# Mutating a minibinder against phosphoglycerate mutase 2

The target is 2,3-bisphosphoglycerate-dependent phosphoglycerate mutase 2 from Gloeobacter violaceus. Its binding site combines a helical face, where acidic and nonpolar side chains sit together, with a largely hydrophobic stretch of strand and loop.

Target sequence: MALLVMVRHGQSIWNLENRFTGWTDVPLTEKGRAEARACGELIYCVPFAVAFTSKLTRAQDTLRLILEAADQPDVPVIEDQALNERHYGELQGLNKAETAAKYGEETVRQWRRSLEGRPPGGESLKDTALRSLRYFYEKIVPELEAGKNVLVSAHGNTIRAILMELDHLSPEQVEKVEIEYCVPVAFEHQADGTFSQVLMPRCDIIRPPQPPARSIARL

Starting binder, 64 residues: MPFIYEIPGLTEEEFVEVFMVQNPRLVERFKRRFGVNLEEFLEIVKPFLRSQYRLYLKLQAQRQ

This is the structural model for those sequences.
Amino acid sequence: MALLVMVRHGQSIWNLENRFTGWTDVPLTEKGRAEARACGELIYCVPFAVAFTSKLTRAQDTLRLILEAADQPDVPVIEDQALNERHYGELQGLNKAETAAKYGEETVRQWRRSLEGRPPGGESLKDTALRSLRYFYEKIVPELEAGKNVLVSAHGNTIRAILMELDHLSPEQVEKVEIEYCVPVAFEHQADGTFSQVLMPRCDIIRPPQPPARSIARL
Amino acid sequence: MPFIYEIPGLTEEEFVEVFMVQNPRLVERFKRRFGVNLEEFLEIVKPFLRSQYRLYLKLQAQRQ
């Protein structure tokens, strides 16, 4: 079995300003950096063999800070545009409230919420999900199948797409999932190829010592 | 001590208490790295703990 740990990047400057960011390369705030370091402390006992991230610096910097805080700076990092946030096209850089005022709340709601609604020059949620899931199955899952623990630093819509797939969530259910900055989400990859969401591994052992070889353990 | 997901009926406050008891080195590591007391630690990890509690509730529902 191997662990998949996914983390949304820390707060960026445009998150603080309530702007659509998408593929615009905006840096983390100092709060965002602190969030990343705290995440590294929360997961430090998980030995990662490989990490994946997007081509956007906010996700890359979050990953670097996590790995530094977890005392694992030498974990190989693979960057790919397939893990980038949803491209918001012409909305990128616009304040979310002002965009609703300009285009209408229902139009913006459809772009933000509907699976197929597409901002001008941008991606739908479906477009983002398809490229993210293709990359996930083609590049990330093989590492898990090899028994390697994987860390992913990515974005809200990218992580939602993977969560929806792994937890078999309906579109309505996934809309209600909040992807907090730098809050790790963990899945166990089972020998049969299934995924089970798990509470984060405890770094300290509070329960009795590990049972002797499997023969009599009952959970 | 049982795994936290095996303890039925925890409120969020009780879940946090069990998490703290089961993860004393994590708490100590935070205090050292960030120079924080327990109250400050809990505020920093609050979104994480809330996420873990939501998952705990989901896992409890699946055990029925």
């Amino acid at each position: 079995m191997a662990l998949l740990v996914m983390v949304r990047h820390g707060q960026s400057i445009w998150n603080l300003e309530n702007r659509f960011t998408g593929w615009t390369d905006v840096p983390l705030t100092e709060k965002g950096r602190a969030e990343a370091r705290a995440c590294g402390e929360l997961i430090y006992c998980v030995p990662f063999a490989v990490a994946f991230t997007s081509k956007l610096t906010r996700a890359q910097d979050t990953l670097r800070l996590i790995l530094e805080a977890a005392d694992q700076p030498d974990v190989p990092v693979i960057e790919d545009q397939a893990l980038n946030e949803r491209h918001y096209g012409e909305l990128q850089g616009l304040n979310k409230a002002e965009t609703a005022a300009k285009y209408g709340e229902e139009t913006v709601r459809q772009w933000r919420r509907s699976l197929e609604g597409r901002p001008p020059g941008g991606e739908s949620l479906k477009d983002t999900a398809l490229r993210s899931l293709r990359y996930f199955y083609e590049k990330i899952v093989p590492e898990l199948e090899a028994g390697k623990n994987v860390l992913v630093s990515a974005h809200g819509n990218t992580i939602r797409a993977i969560l929806m797939e792994l937890d078999h969530l309906s579109p309505e259910q996934v809309e209600k999932v909040e992807i907090e900055y730098c809050v790790p989400v963990a899945f166990e990859h089972q020998a049969d190829g299934t995924f089970s969401q798990v509470l984060m591994p405890r770094c300290d052992i509070i329960r009795p010592p590990q049972p002797p070889a499997r023969s009599i353990a009952r959970l | 001590m049982p795994f936290i997901y095996e303890i039925p009926g925890l409120t969020e406050e009780e879940f946090v208490e069990v998490f703290m008891v089961q993860n004393p080195r994590l708490v100590e590591r935070f205090k050292r790295r960030f120079g924080v007391n327990l109250e400050e630690f809990l505020e920093i990890v609050k979104p994480f703990l809330r996420s873990q509690y939501r998952l705990y509730l989901k896992l409890q529902a699946q055990r029925q």

At the outset, the binder's second helix lies against target A38, E41 and L42, while its third helix runs along target Q197 to M200. Every structure here comes from a model, and every effect on binding is predicted from those structures rather than measured. Each variant is made from the best design so far, the incumbent, and compared with it.

## L59→W

Q: Binder L59, in the third helix, rests on target L199. Would you rate L59→W as positive, negative or null for affinity?

A: Negative, by prediction, so the starting design stays. The tryptophan covers target V198 as well as L199, and contacts appear at target I205 and I206, but binder F34 loses target E41. The bulky ring may disturb the fit elsewhere.

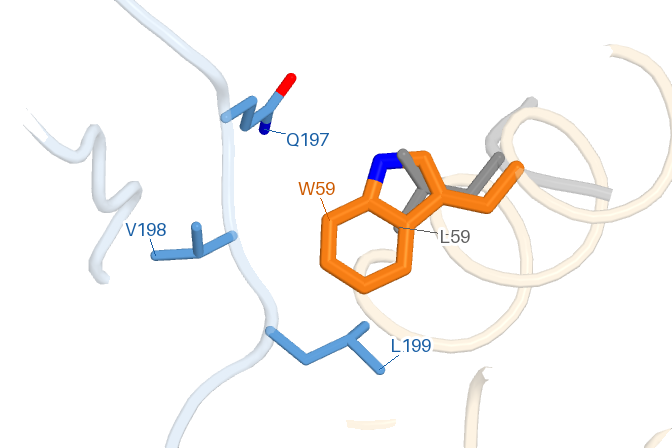
L59→W beside target Q197, V198 and L199, with the old side chain gray, the new one orange and target residues blue. Throughout, dashed lines are the polar contacts of just the one model drawn; only those that persist from model to model count as bonds in the text.

## Y5→T

Q: Binder Y5, in the opening loop, also leans on target L199. Does Y5→T weaken binding?

A: No, predicted binding looks unaffected, and the incumbent stays. Threonine only grazes target L199, and binder L59 loses that contact, while the binder's first residues reach target I205 and L219. The aromatic ring seems dispensable.

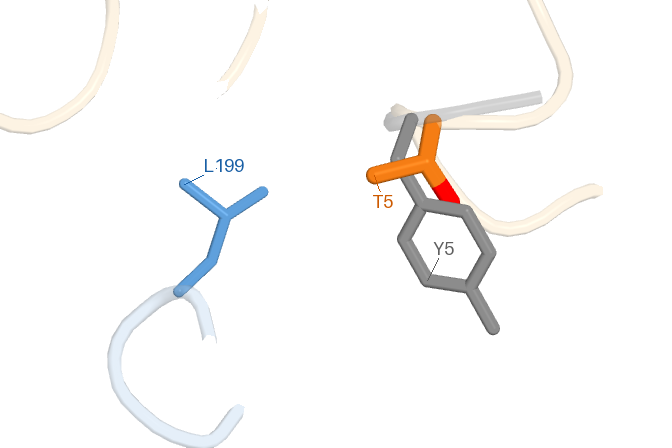
Y5→T beside target L199.

## F30→I

Q: Binder F30, in the second helix, sits against target A38, E41 and L42. Rank F30→I against the incumbent: which binds more strongly?

A: Neither; they look equivalent in the model, and F30 stays. Isoleucine makes no lasting contact, but the binder shifts and its F41 takes over the same patch. That replacement may explain the tie.

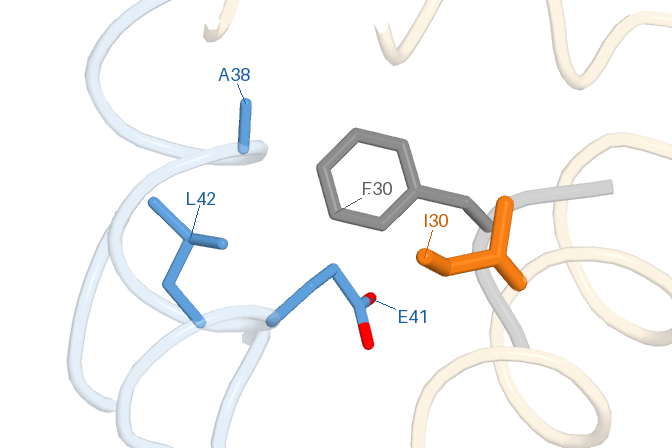
F30→I with target A38, E41 and L42.

## V21→E + F30→Y + Q52→E

Q: Binder V21, in the first helix, has no regular partner, and F30 meets target A38, E41 and L42. Binder Q52, in the third helix, lies on target L199 and M200, hydrogen-bonding to the latter's backbone. Is it correct to say that V21→E + F30→Y + Q52→E outperforms the incumbent?

A: Incorrect; computed performance is on par, and none is kept. Glutamate at 52 preserves the glutamine's contacts, tyrosine holds target A38 and E41 but not L42, and glutamate at 21 brushes the target's tail. The pose shifts, and binder R33 loses its salt bridge to target E41. The individual effects cannot be separated.

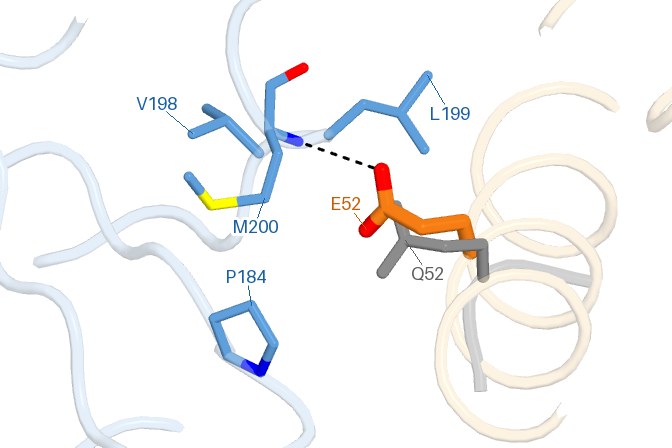
Q52→E with target P184, V198, L199 and M200.

## V45→A

Q: Binder V45, in the third helix, only skims target L42. Pick the word for binding after V45→A: stronger or weaker?

A: Stronger, as modelled, and this variant becomes the incumbent. Alanine has no persistent target contact, and binder R29 loses its packing against target E41, so the contacts do not explain the gain. Alanine suits helices better than valine does, which might help.

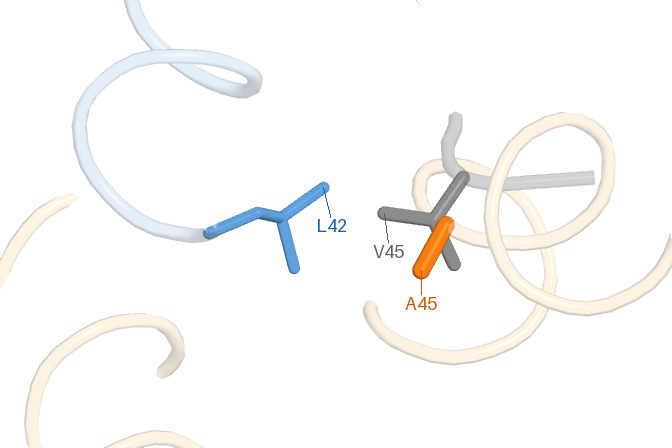
V45→A near target L42.

## I4→W + F19→W + Q52→V

Q: Binder I4, in the opening loop, grazes target L199; binder F19, in the first helix, rests on target P201; and binder Q52 bonds to the backbone of target M200. Is I4→W + F19→W + Q52→V positive, negative or null for affinity?

A: Strongly negative, the prediction says, and the incumbent stands. The model cannot place this binder reliably, leaving no new contacts to read. Valine's side chain cannot hydrogen-bond, making it a plausible suspect, but two large rings arrive with it.

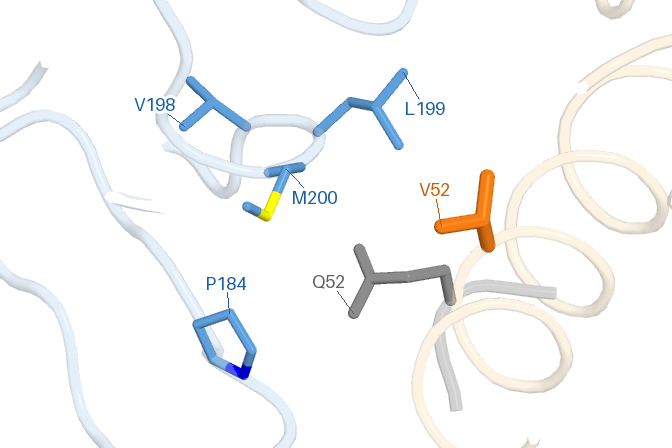
Q52→V with target P184, V198, L199 and M200.

## F19→W

Q: Now take binder F19, the partner of target P201, on its own. Does F19→W weaken binding?

A: No, it slightly strengthens predicted binding and joins V45→A in the incumbent. Tryptophan gives up target P201 and only brushes target L42, which hardly accounts for the gain. The previous collapse therefore probably involves the other mutations, or the combination.

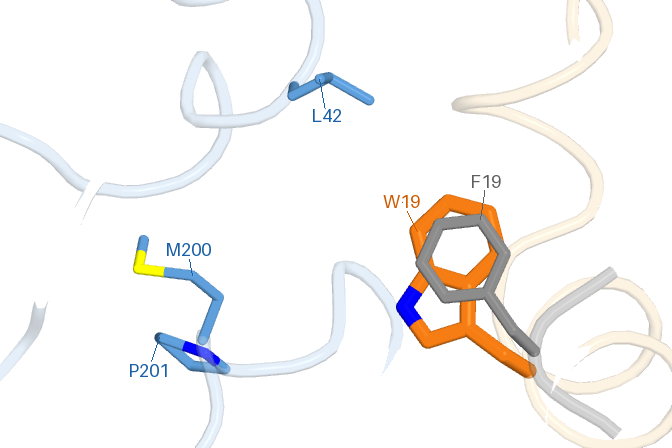
F19→W with target L42, M200 and P201.

## V21→E

Q: Binder V21 still has no settled contact with the target. Which binds more strongly, the V21→E variant or the incumbent?

A: Neither; the predictions are equivalent, and valine stays. Glutamate just reaches target Q210. The opening loop gains contacts with target R202, P208 and P211, while binder L26 loses target C203. Position 21 seems too peripheral for its charge to matter much.

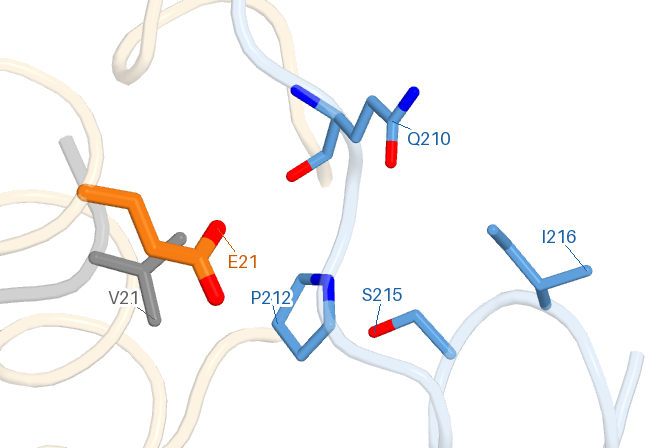
V21→E with target Q210, P212, S215 and I216.

## R29→M

Q: Binder R29, in the second helix, forms salt bridges with target E41 and D71, lies against Y44 and hydrogen-bonds to the backbone of A69. Is it correct that R29→M outperforms the incumbent?

A: Incorrect; it is predicted to underperform and is dropped. Methionine trades all those partners for target P212. Binder R33 also loses its bridge to target D71, and binder F30 leaves target L42, although the opening loop gains contact with target R202. A neutral side chain probably cannot satisfy this acidic patch as arginine does.

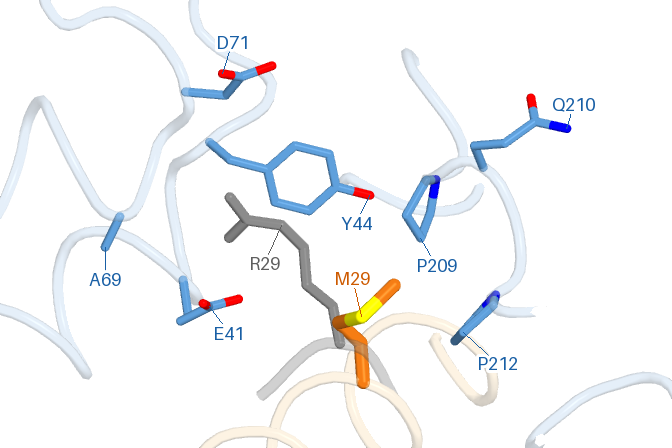
R29→M with target E41, Y44, A69, D71 and P212.

## P2→N + V21→T + P24→K

Q: Binder P2, in the opening loop, lightly touches target R202, while binder V21 and P24, in the first and second helices, have no regular partners. Is binding stronger or weaker with P2→N + V21→T + P24→K?

A: Neither; it is computed to be about equal, and the incumbent remains. Asparagine settles against target L199 and R202 and bonds to the M200 backbone, threonine skims target D204, and lysine finds no partner. An added hydrogen bond need not pay, perhaps because it replaces one with water.

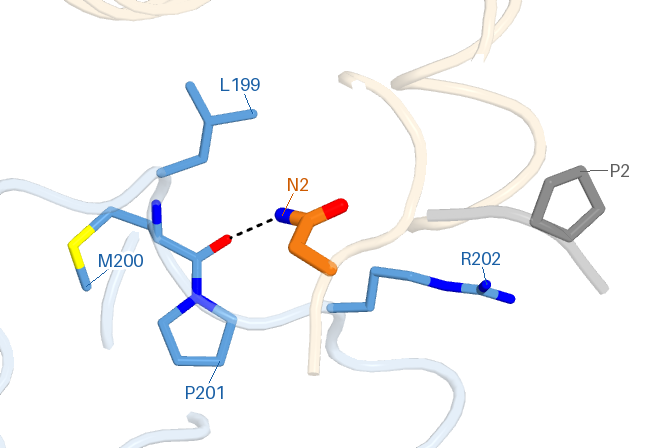
P2→N with target L199, M200, P201 and R202, the old binder laid onto the new pose.

## L10→Y + L26→F + P47→I

Q: Binder L10, in a loop, has no stable target contact. Binder L26, in the second helix, nestles among target L42, Y44 and C203, and binder P47, in the third, grazes target E180 and V183. How would you rate L10→Y + L26→F + P47→I for affinity: positive, negative or null?

A: Negative by a wide predicted margin, so all are discarded. No dependable bound arrangement emerges. Phenylalanine may overcrowd the leucine's niche, but either accompanying mutation could instead disturb the binder's fold.

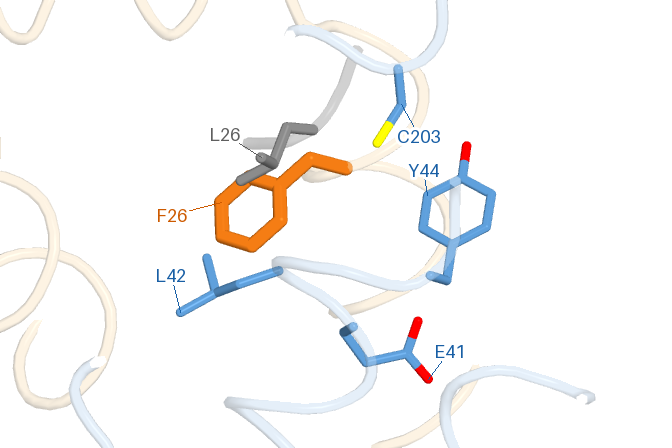
L26→F with target E41, L42, Y44 and C203.

## P2→K + F3→P + Y5→T

Q: In the binder's opening loop, P2 brushes target R202, F3 rests on target I205, and Y5 on target L199. Does P2→K + F3→P + Y5→T weaken binding?

A: No, modelled binding strengthens slightly, and all three enter the incumbent. Lysine skims target R202 and L219, proline makes no lasting contact, and threonine holds target L199. Y5→T alone is neutral in the starting design, and no single mutation can take the credit. A change in the loop's preferred shape is one possibility.

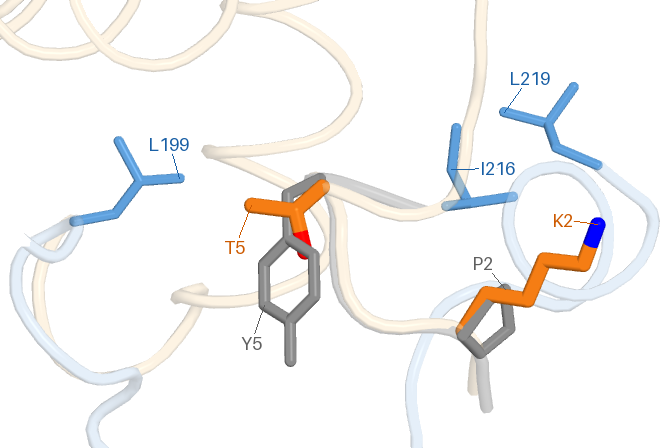
Y5→T and P2→K with target L199, I216 and L219.

## R33→N

Q: Binder R33, in the second helix, lies against target E41 and forms salt bridges with it and target D71. How does R33→N rank against the incumbent?

A: They look equivalent in the prediction, and arginine stays. Asparagine touches and hydrogen-bonds to target E41, while binder R29 loses its bridge to target D71 and binder F41 leaves target L42. A neutral polar contact may be enough at position 33.

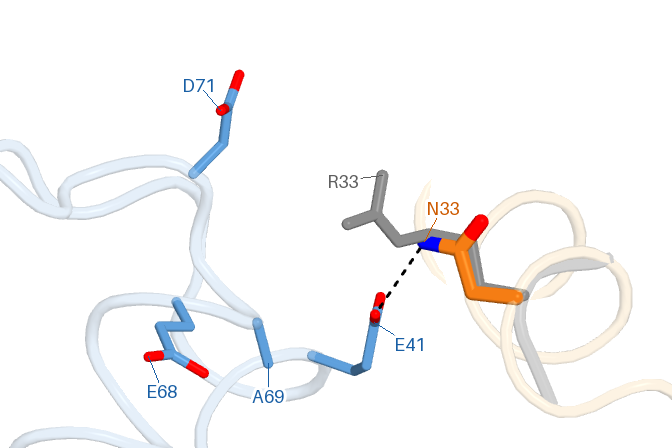
R33→N with target E41, E68, A69 and D71.

## R25→M

Q: Binder R25, in the second helix, makes only glancing contact with target Y44 and P208. Is it correct to say that R25→M outperforms the incumbent?

A: Incorrect; expected binding is on par, and the mutation is not kept. Methionine grazes target Y44 and C203. Binder T5 and F41 lose their packing, and binder R29 nears the like-charged target R207. Neither side chain at 25 engages much, which may explain the indifference.

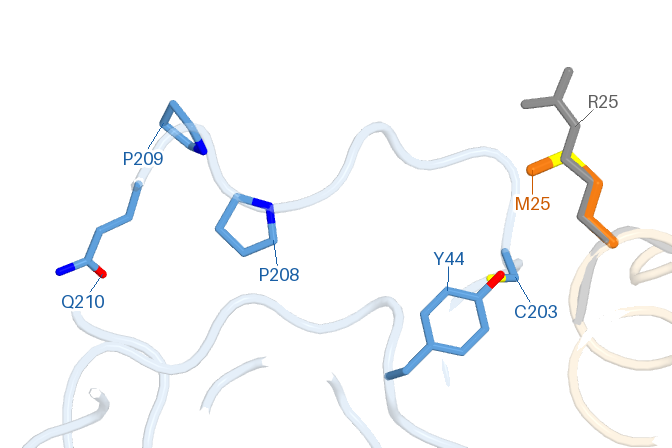
R25→M with target Y44, C203 and P208.

## I7→M

Q: Binder I7, in the opening loop, has no consistent target partner. Which word fits binding after I7→M: stronger or weaker?

A: Neither; it is about equal in the model, so isoleucine stays. Methionine finds no partner either. Elsewhere, binder R50 bridges to target E180, and binder R25 bonds to the backbone of target C203 but approaches the positive R207, changes that may offset one another.

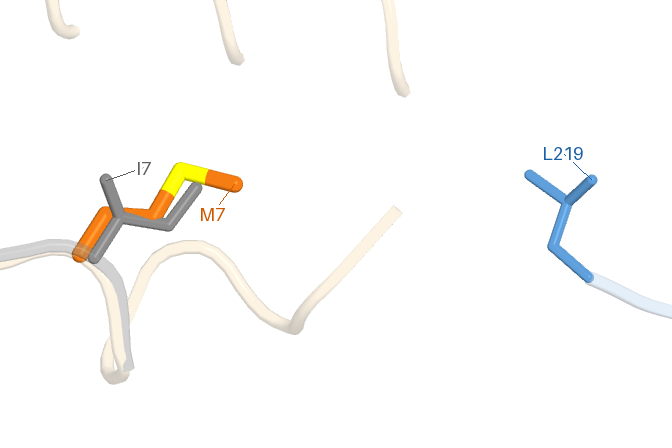
I7→M with target L219.

## P47→H

Q: Binder P47 sits at the fringe of target E180 and V183. Is P47→H positive, negative or null for affinity?

A: Null, most likely, going by the prediction, and proline stays. Histidine lies against target E180, while binder R25 bonds to the backbone of target D204 and nears R207. Proline thus seems unnecessary here, although this does not clear the isoleucine tried earlier.

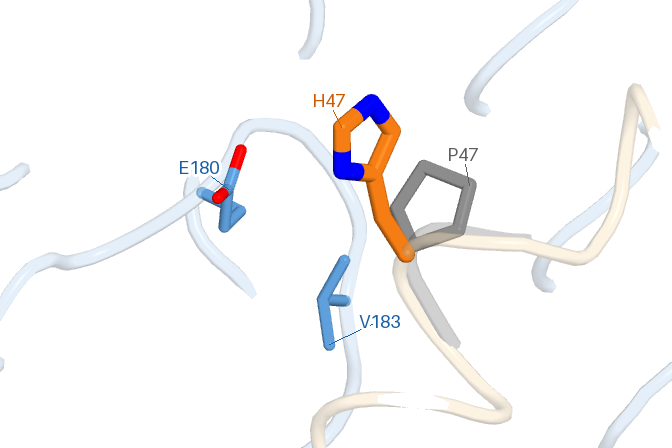
P47→H with target E180 and V183.

## Q22→W

Q: Binder Q22, in the first helix, rests against target R202. Does Q22→W weaken binding?

A: Yes, slightly, by prediction, so glutamine stays. Tryptophan keeps the same partner and binder E17 reaches target I216, but binder T5 loses target L199 and binder R25 presses against target R207. Similar changes accompany neutral variants, so the cause of this small loss is uncertain.

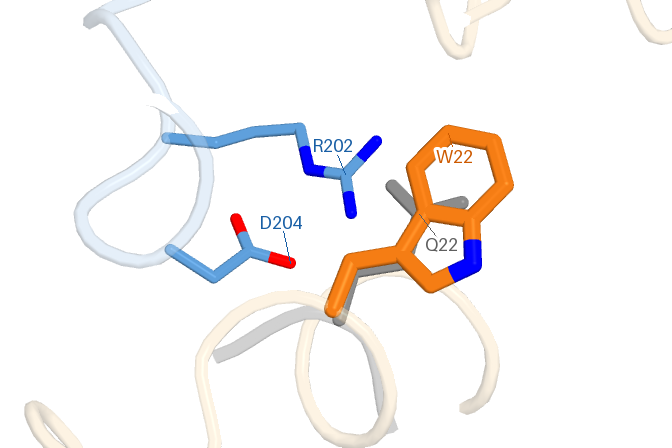
Q22→W with target R202 and D204.

## The resulting design

The best design carries P2→K + F3→P + Y5→T + F19→W + V45→A. It is predicted to bind far better than the start, and its interface is modelled with confidence.

Final sequence: MKPITEIPGLTEEEFVEVWMVQNPRLVERFKRRFGVNLEEFLEIAKPFLRSQYRLYLKLQAQRQ

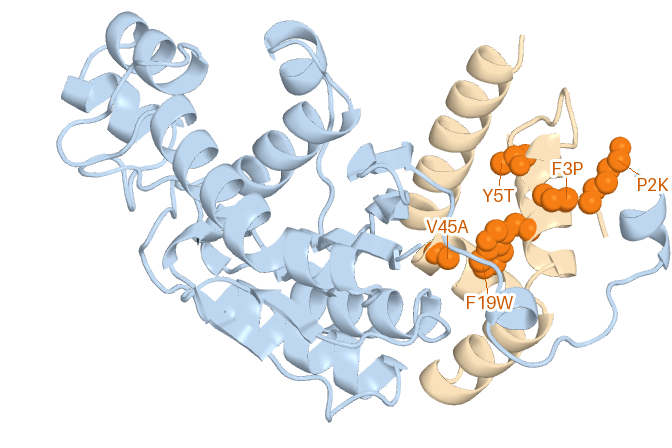
The final complex, with the target pale blue, the binder pale orange and side chains that differ from the start as orange spheres.

## What this target wants from a binder

The predictions favor nonpolar cover around target A38, L42 and Y44, supplied by binder L26, F30, F34, F41 and F48. Position 30 tolerates isoleucine, apparently because another ring can fill in. Beside this patch, target E41 and D71 favor arginine at binder position 29, whereas position 33 accepts a neutral hydrogen-bonding side chain.

Along target Q197 to M200, the favored design packs binder T5 and L55 and places a backbone hydrogen-bond partner at position 52. Binder Q22 and N23 meet target R202 and C203, and binder R54 and K58 form salt bridges with target E180 and D167, respectively. Several of these positions are never mutated, so their roles rest on modelled contacts alone.

The predicted gains come from the margins: alanine at binder position 45 and, more modestly, tryptophan at 19 and the revised opening loop. Extra contacts alone are a poor guide. The predictions disfavor methionine at 29, tryptophan at 59 and, slightly, tryptophan at 22. They also counsel caution about enlarging binder L26 or making Q52 nonpolar, although each is tested only alongside other mutations.